Designing a minibinder against a Streptococcus ATPase

The starting design was a 68-residue minibinder that lay with its first helix across a streptococcal ATPase, or what may be one domain of it. The structures and effects we will discuss all came from computer prediction, and real binding may differ.

The target sequence: MEKYLEKLDGHYLLQLTYTISSGPDQLWQLLTSSKGLALWFPQLSRQEHELVFSMPGFKECLAIQQEIKNQLFSFDWFGAVISFAFREEKGKTLVTFTEKSPNHFPNLERDLAGWVNQNRRLESYFKTGKMPEIMDSLMDCQEWVRQEIQKNC

The starting design: MKIYLLTKEDAYFAVQYIILKSGESSKNDENPDEVLISSEIEVIKYKYGEFEIILIVEGDSVLLIDLN

The predicted pose of the binder on its target:
Amino acid sequence: MEKYLEKLDGHYLLQLTYTISSGPDQLWQLLTSSKGLALWFPQLSRQEHELVFSMPGFKECLAIQQEIKNQLFSFDWFGAVISFAFREEKGKTLVTFTEKSPNHFPNLERDLAGWVNQNRRLESYFKTGKMPEIMDSLMDCQEWVRQEIQKNC
Amino acid sequence: MKIYLLTKEDAYFAVQYIILKSGESSKNDENPDEVLISSEIEVIKYKYGEFEIILIVEGDSVLLIDLN
């Protein structure tokens, strides 16, 4: 996985790039359906034009911004924008993830680290057939984000 | 004060939710402000300006206390 974190005028940009050894269909279903989300990100579920972020006692509806099957899926994330873009090449899929966060995004390091970790879990799933536990690599992701933020200050 | 009984994973994301909804940016890192550990129970505290969250962790069960 290639990882880039950059402070731009008005925003932070996190970009993650990785390749999976198959076409985009399976990853598309994992990201865009409640069944797929239940395996990867069970606190998210799908309604018609929204993702629902929920736990017992907590609920937030997040607008889906763009949905082009097997190519682009983007949604609102508490004022940030999450985007997954797919490019199929020679039976493989290049995944480009981005998070564009406003400068004063609440607890930015926690949020960015969470999204790095979620993408590492996706990459690992397509390598091994198993979805890693969310806590297994979270500290490593937090350390990487902390170091990158310090470089860009 | 609100109190929730959650799994560890749900509690991690519930803390995320509370932070994101507060709009508070005074604390930008993941680290808790205080951790107390015994053989059976871990107590974790987060402070975000005037907001405070306490987690009482026993195994996979978490009691989340939102003090706001």

Along that helix, binder F13, Y17 and L20 rested on a largely aromatic surface formed by target F41, F53, M55, F58, W77, F78 and F105. Polar contacts bordered it: binder E9 and D10 hydrogen-bonded to target Q43, binder Q16 to target R110 and D111, and binder K21 formed a salt bridge with target E60. The binder's first strand leaned on the target loop at P56 and G57, while its loop residue E30 reached target R110 and Q142.

We begin with the mutant carrying Q16R and Y17P. After these mutations, the binder showed a large loss in predicted affinity relative to the starting design. Binder Q16 had hydrogen-bonded to target R110 and D111, and binder Y17 had covered target F53, F58, E60 and F78. The mutant could not be placed reliably, so we have no new contacts to inspect. Arginine would bring positive charge up to target R110, and proline would both remove a ring and strain the helix. Either could have been responsible.

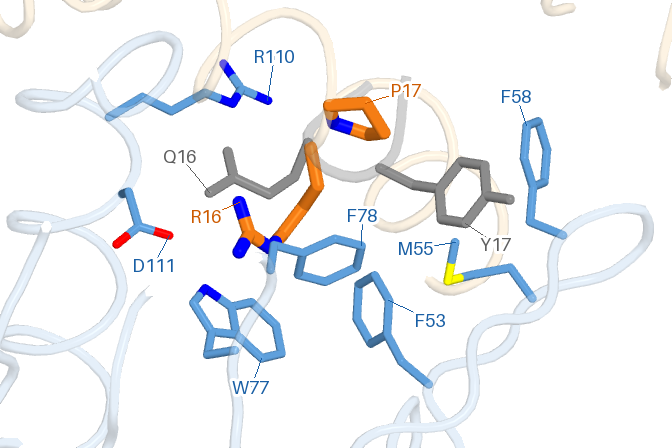
Q16R and Y17P overlaid on the earlier pose near target F53, F58, F78, R110 and D111, with old side chains gray, new ones orange and target residues blue. Each close-up shows one of several predicted models, with close polar atoms joined by dashes; the text counts only contacts that most of the models share.

Next came L6F with I18S, and there was reason to expect that this pair made binding much weaker. Binder L6 had touched target P56, and binder I18 had lain against target F58. No dependable pose emerged. Serine is too small and polar to replace isoleucine against an aromatic ring, and phenylalanine may have crowded the target loop, though we cannot separate the two effects.

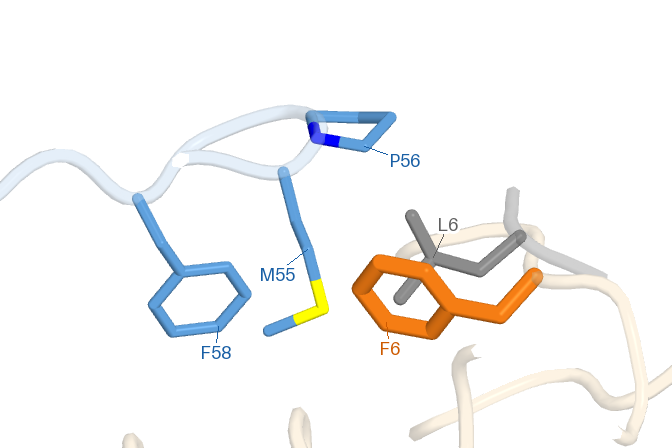
L6F beside target M55, P56 and F58.

V15E together with Q16W greatly weakened predicted binding. Both original residues had met target R110, V15 through packing and Q16 through a hydrogen bond as well. Glutamate might seem a natural partner for that arginine, yet the mutant's position on the target was left uncertain. Tryptophan, like the arginine tried earlier, is larger than glutamine and lacks its amide, so position 16 may need a compact group that can both donate and accept hydrogen bonds.

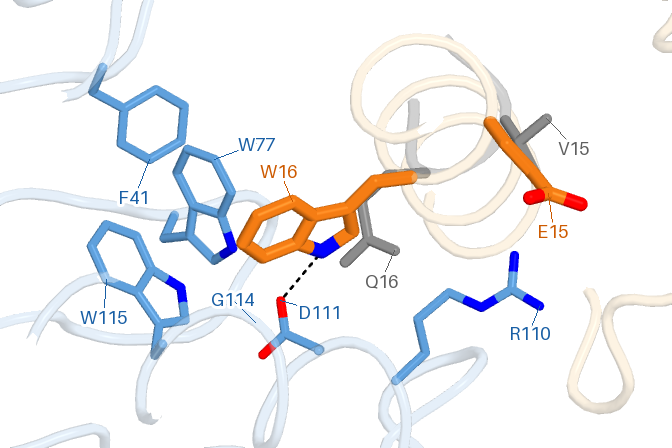
V15E and Q16W near target W77, R110, D111 and W115.

After P32V and I37E, the binder showed a gain in predicted affinity over the starting design. Both positions lay in its second helix, and neither had held a consistent target contact. Now V32 grazed target R110 and E37 packed against target M135, a reminder that glutamate has a hydrocarbon stem as well as a charge. Binder Y12 gained contact with target I134 and binder I19 with target R110, while binder Q16 and E30 stopped packing against that arginine. Replacing proline may have let the helix settle against the target, but neither mutation was tested alone. Both were carried forward in the new best design so far.

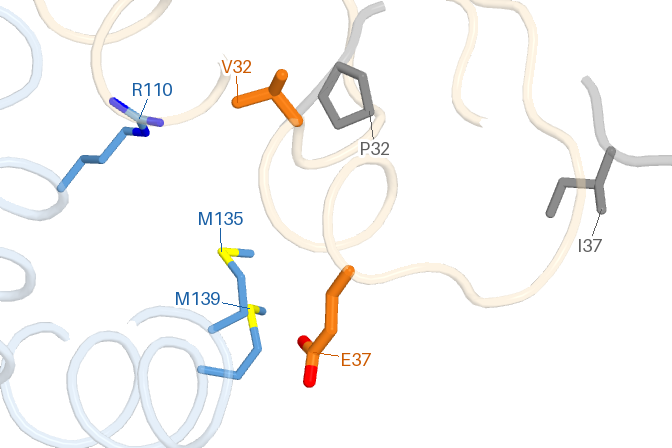
P32V and I37E with target R110, M135 and M139, the old binder overlaid on the new pose.

With Y17M and I19E, there was reason to expect much weaker binding than in the best design so far. Binder Y17 had spread over target F53, F58, K59, E60 and F78, and binder I19 had sat against target P106 and R110. The prediction offered no trustworthy arrangement for the mutant. Methionine is at home in a helix, but like proline it lacks tyrosine's flat face, which suggests that the ring mattered. The new charge at position 19 may also have been costly.

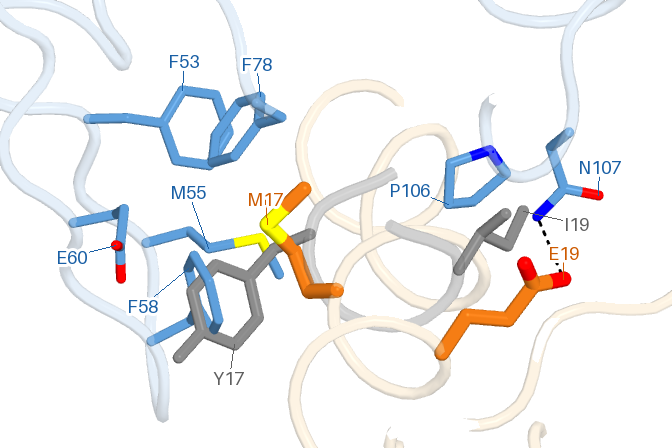
Y17M and I19E among target F53, F58, E60, F78, P106 and N107.

E9F combined with E37D sharply weakened modelled binding. Binder E9 had been close to the like charge of target E133, so replacing it could look attractive. F9 did pack against target P42, Q43, R121 and I134, but the hydrogen bond to Q43 disappeared. The shorter D37 no longer held on to target M135, and the pose shifted, taking binder Y12 and F13 off target I134. The added packing apparently could not pay for these losses.

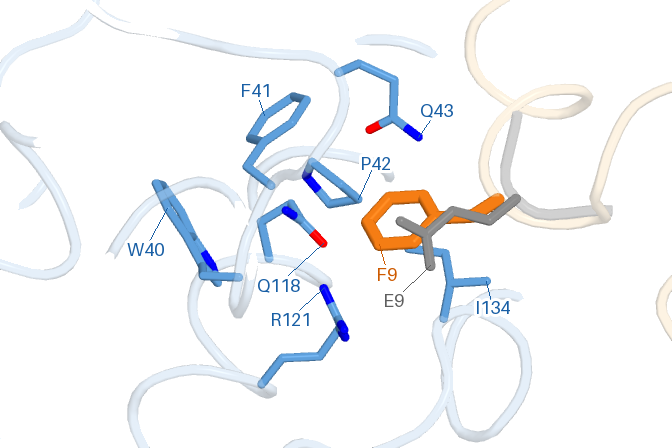
E9F with target P42, Q43, R121 and I134.

After D33L and L64K, the binder showed a steep loss in computed affinity relative to the best design so far. In that design, binder D33 formed a salt bridge with target R110, hydrogen-bonded to target Q142 and touched target L138. Binder L64, on the fourth strand, packed against target F58. The mutant had no credible pose. Leucine cannot make aspartate's polar bonds, and lysine would put charge beside a hydrophobic contact, so both mutations are plausible causes.

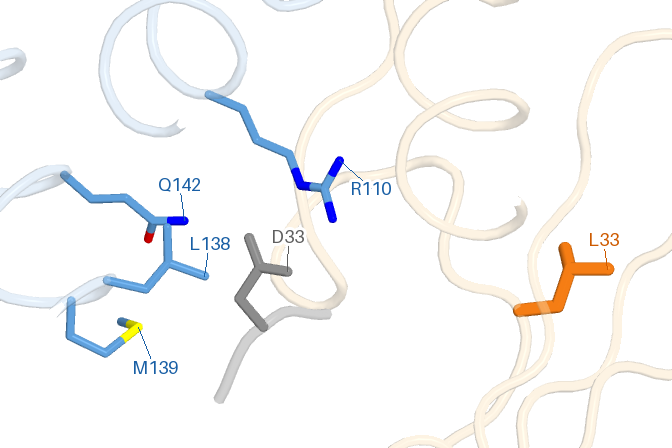
D33L overlaid on the earlier pose near target R110, L138, M139 and Q142.

For E9R with E34Q, there was reason to expect considerably weaker binding. Binder R9 touched target P42 and I134, but lost the hydrogen bond to target Q43 and formed no salt bridge with target E133. Binder Q34 kept the contact that E34 had made with target M139. Elsewhere, binder Y17 gained a hydrogen bond to the backbone of target K59, while binder L6 left target P56 and binder L64 left target F58. As with phenylalanine, giving up the bond to Q43 may have outweighed relief from charge repulsion.

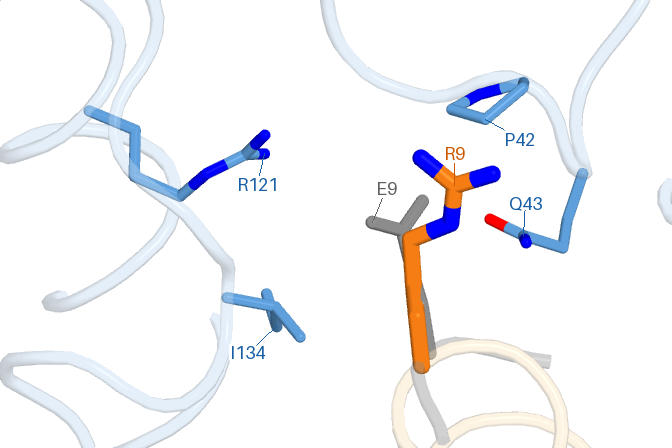
E9R with target P42, Q43, R121 and I134.

E24A paired with D33S weakened predicted binding by a wide margin. Binder position 24, in a loop, only brushed the target near P106 before and after. Position 33 changed more, as serine kept none of aspartate's contacts with target R110, L138 and Q142. Binder I19 also moved from target R110 toward N107, and binder L20 lost target W77. Since neither leucine nor serine carries a charge, both results fit a need for the salt bridge.

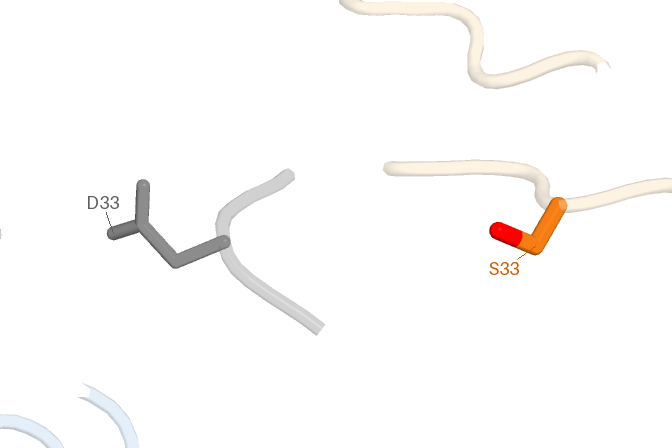
D33S with the old binder overlaid on the new pose, and no target residue near enough to draw.

After L5E and I44A, the binder showed a gain in predicted affinity over the best design so far. These positions lay on its first and second strands, and neither had a lasting contact with the target before or after. The contacts therefore do not explain the result, although an effect on the binder's own fold is conceivable. This mutant became the best design so far, and both mutations were kept alongside P32V and I37E.

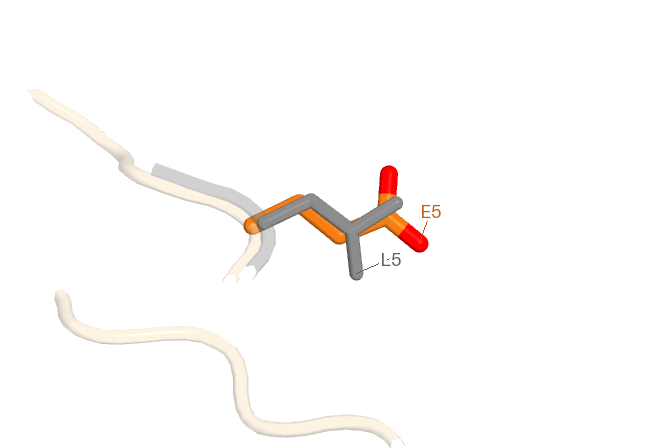
L5E, with no target residue within drawing range.

Turning to E9M with E37V, there was reason to expect far weaker binding. Binder E9 had still been hydrogen-bonded to target Q43, and binder E37 had now been lying against both M135 and M139 of the target. The mutant's placement was unreliable. Methionine cannot match glutamate as a hydrogen-bond acceptor, and valine, like aspartate before it, is shorter than glutamate. Reach may thus matter more than hydrophobicity at position 37.

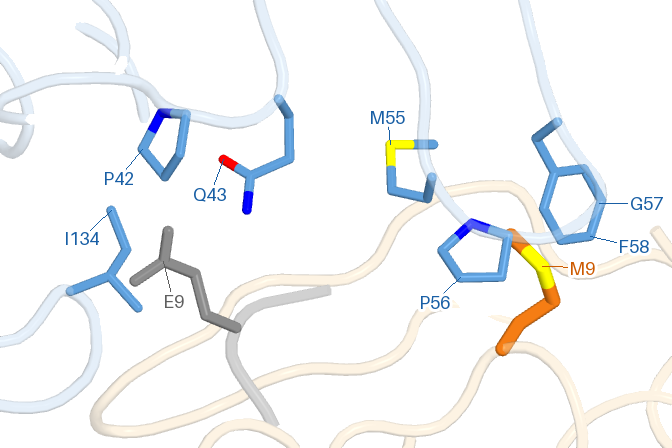
E9M overlaid on the earlier pose near target P42, Q43, M55 and I134.

F13N together with I19L strongly weakened computed binding. Binder F13 had nestled among target F41, Q43, F53, M55 and I134, whereas N13 reached only Q43, with which it formed a hydrogen bond. Binder L19 kept target R110 but traded P106 for N107. Binder E24 and S26 gained hydrogen bonds to target N107, while binder Y4 and L6 lost packing around target P56 to F58. The new polar bonds were probably poor compensation for vacating a hydrophobic pocket.

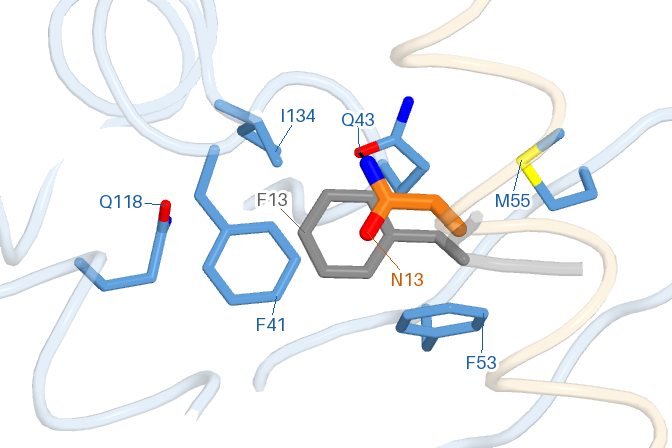
F13N among target F41, Q43, F53, M55 and I134.

After Y12H and A14Y, the binder showed roughly the same predicted affinity as the best design so far. Binder H12 kept the backbone hydrogen bond to target R110 and the contact with target L138, adding another hydrogen bond to R110 but losing target I134. Binder Y14 reached target M55 as well as the F58 that alanine had touched. Meanwhile binder F13 lost target M55, and the first strand gave up some packing. Gains and losses may have cancelled, and the mutations were not carried forward.

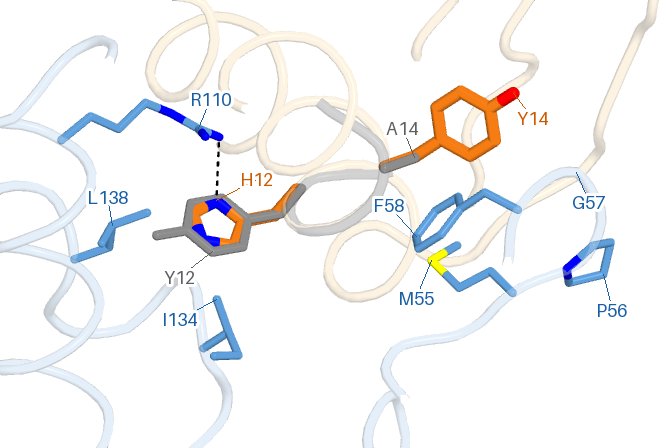
Y12H and A14Y with target M55, F58, R110, I134 and L138.

There was reason to expect that F13D with L20M made binding much weaker. Binder F13 had filled its pocket, and binder L20 had rested on target W77, F78 and F105. The complex could not be modelled with confidence. Aspartate shares asparagine's small size and would also bury a charge, so position 13 again seemed to need hydrophobic bulk. Whether methionine alone would be tolerated at position 20 remained open.

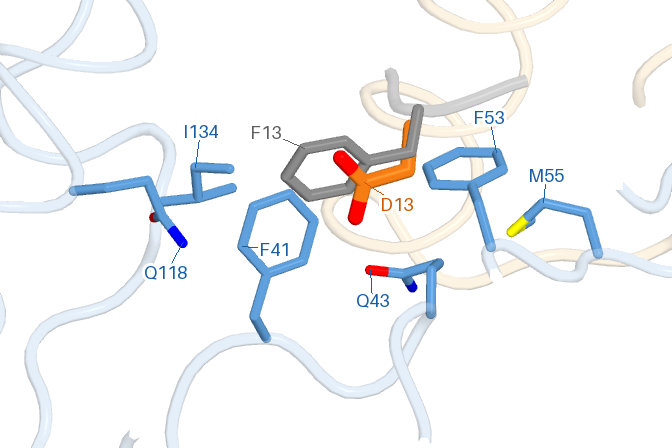
F13D near target F41, Q43, F53, M55 and I134.

D10T combined with L64Y markedly weakened predicted binding. Binder D10 had hydrogen-bonded to target Q43 and touched target M55, and binder L64 had met target F58. No convincing pose was found. Threonine lacks the carboxylate and suits a helix poorly, while tyrosine, like lysine earlier, is longer and more polar than leucine and may not have fitted beside F58.

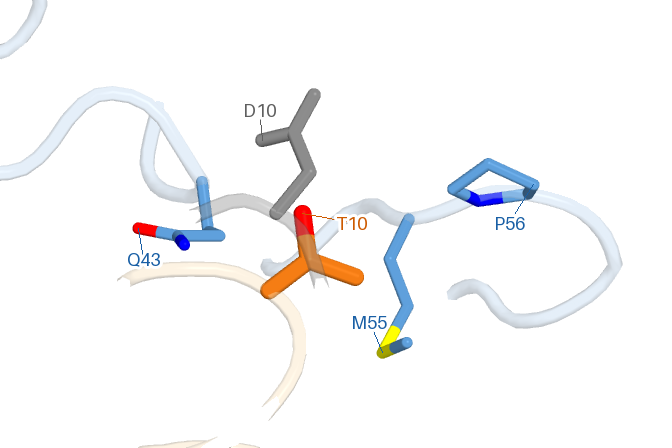
D10T beside target Q43, M55 and P56.

After D10H and I19Q, the binder showed a large loss in predicted affinity relative to the best design so far. Binder H10 kept target M55 but lost the hydrogen bond to target Q43, and neighbouring binder E9 lost Q43 too. Binder Q19 gained a hydrogen bond to target R110 but, like leucine, exchanged P106 for N107. This suggests that aspartate helped secure the Q43 contacts and that isoleucine's shape suited P106.

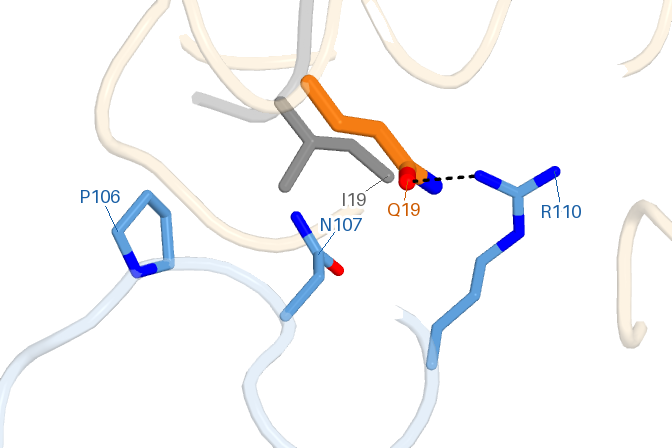
I19Q with target P106, N107 and R110.

The best design overall thus carried L5E, P32V, I37E and I44A. It was predicted to bind far better than the starting design, with a confidently modelled interface.

Its sequence: MKIYELTKEDAYFAVQYIILKSGESSKNDENVDEVLESSEIEVAKYKYGEFEIILIVEGDSVLLIDLN

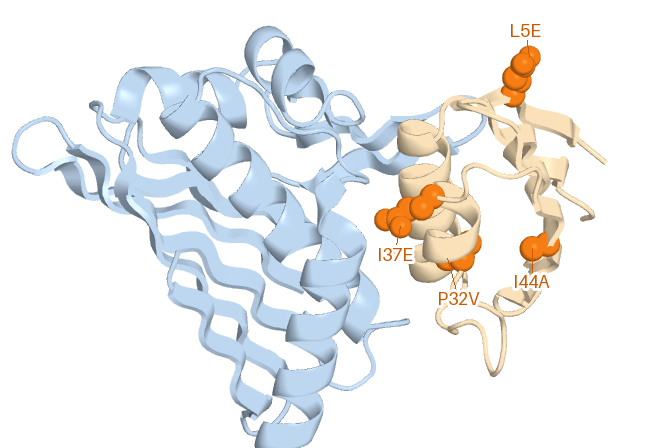
The whole final complex, with the target pale blue, the binder pale orange and the side chains that differ from the start as orange spheres.

So what does this target want? Every mutation came with a partner, so lessons about single positions are inferences. The predictions favored a hydrophobic face on the binder's first helix: an aromatic F13 in the pocket around target F41, F53 and M55, an aromatic Y17 across target F58 and F78, and aliphatic I18, I19 and L20 nearby, supported by L64 on target F58. Around that face they favored specific polar partners, with binder E9 and D10 for target Q43, binder Q16 for target R110 and D111, and binder D33 for target R110 and Q142. Binder position 37 seemed to need a side chain long enough to reach target M135 and M139, while positions 12 and 14 tolerated a joint change.

The predictions argued against small polar or charged residues in the hydrophobic face, proline within the first helix, extra bulk at position 16, and trading away the hydrogen bonds to target Q43. They favored keeping that core intact and varying the second helix's unengaged positions and the strands away from the interface.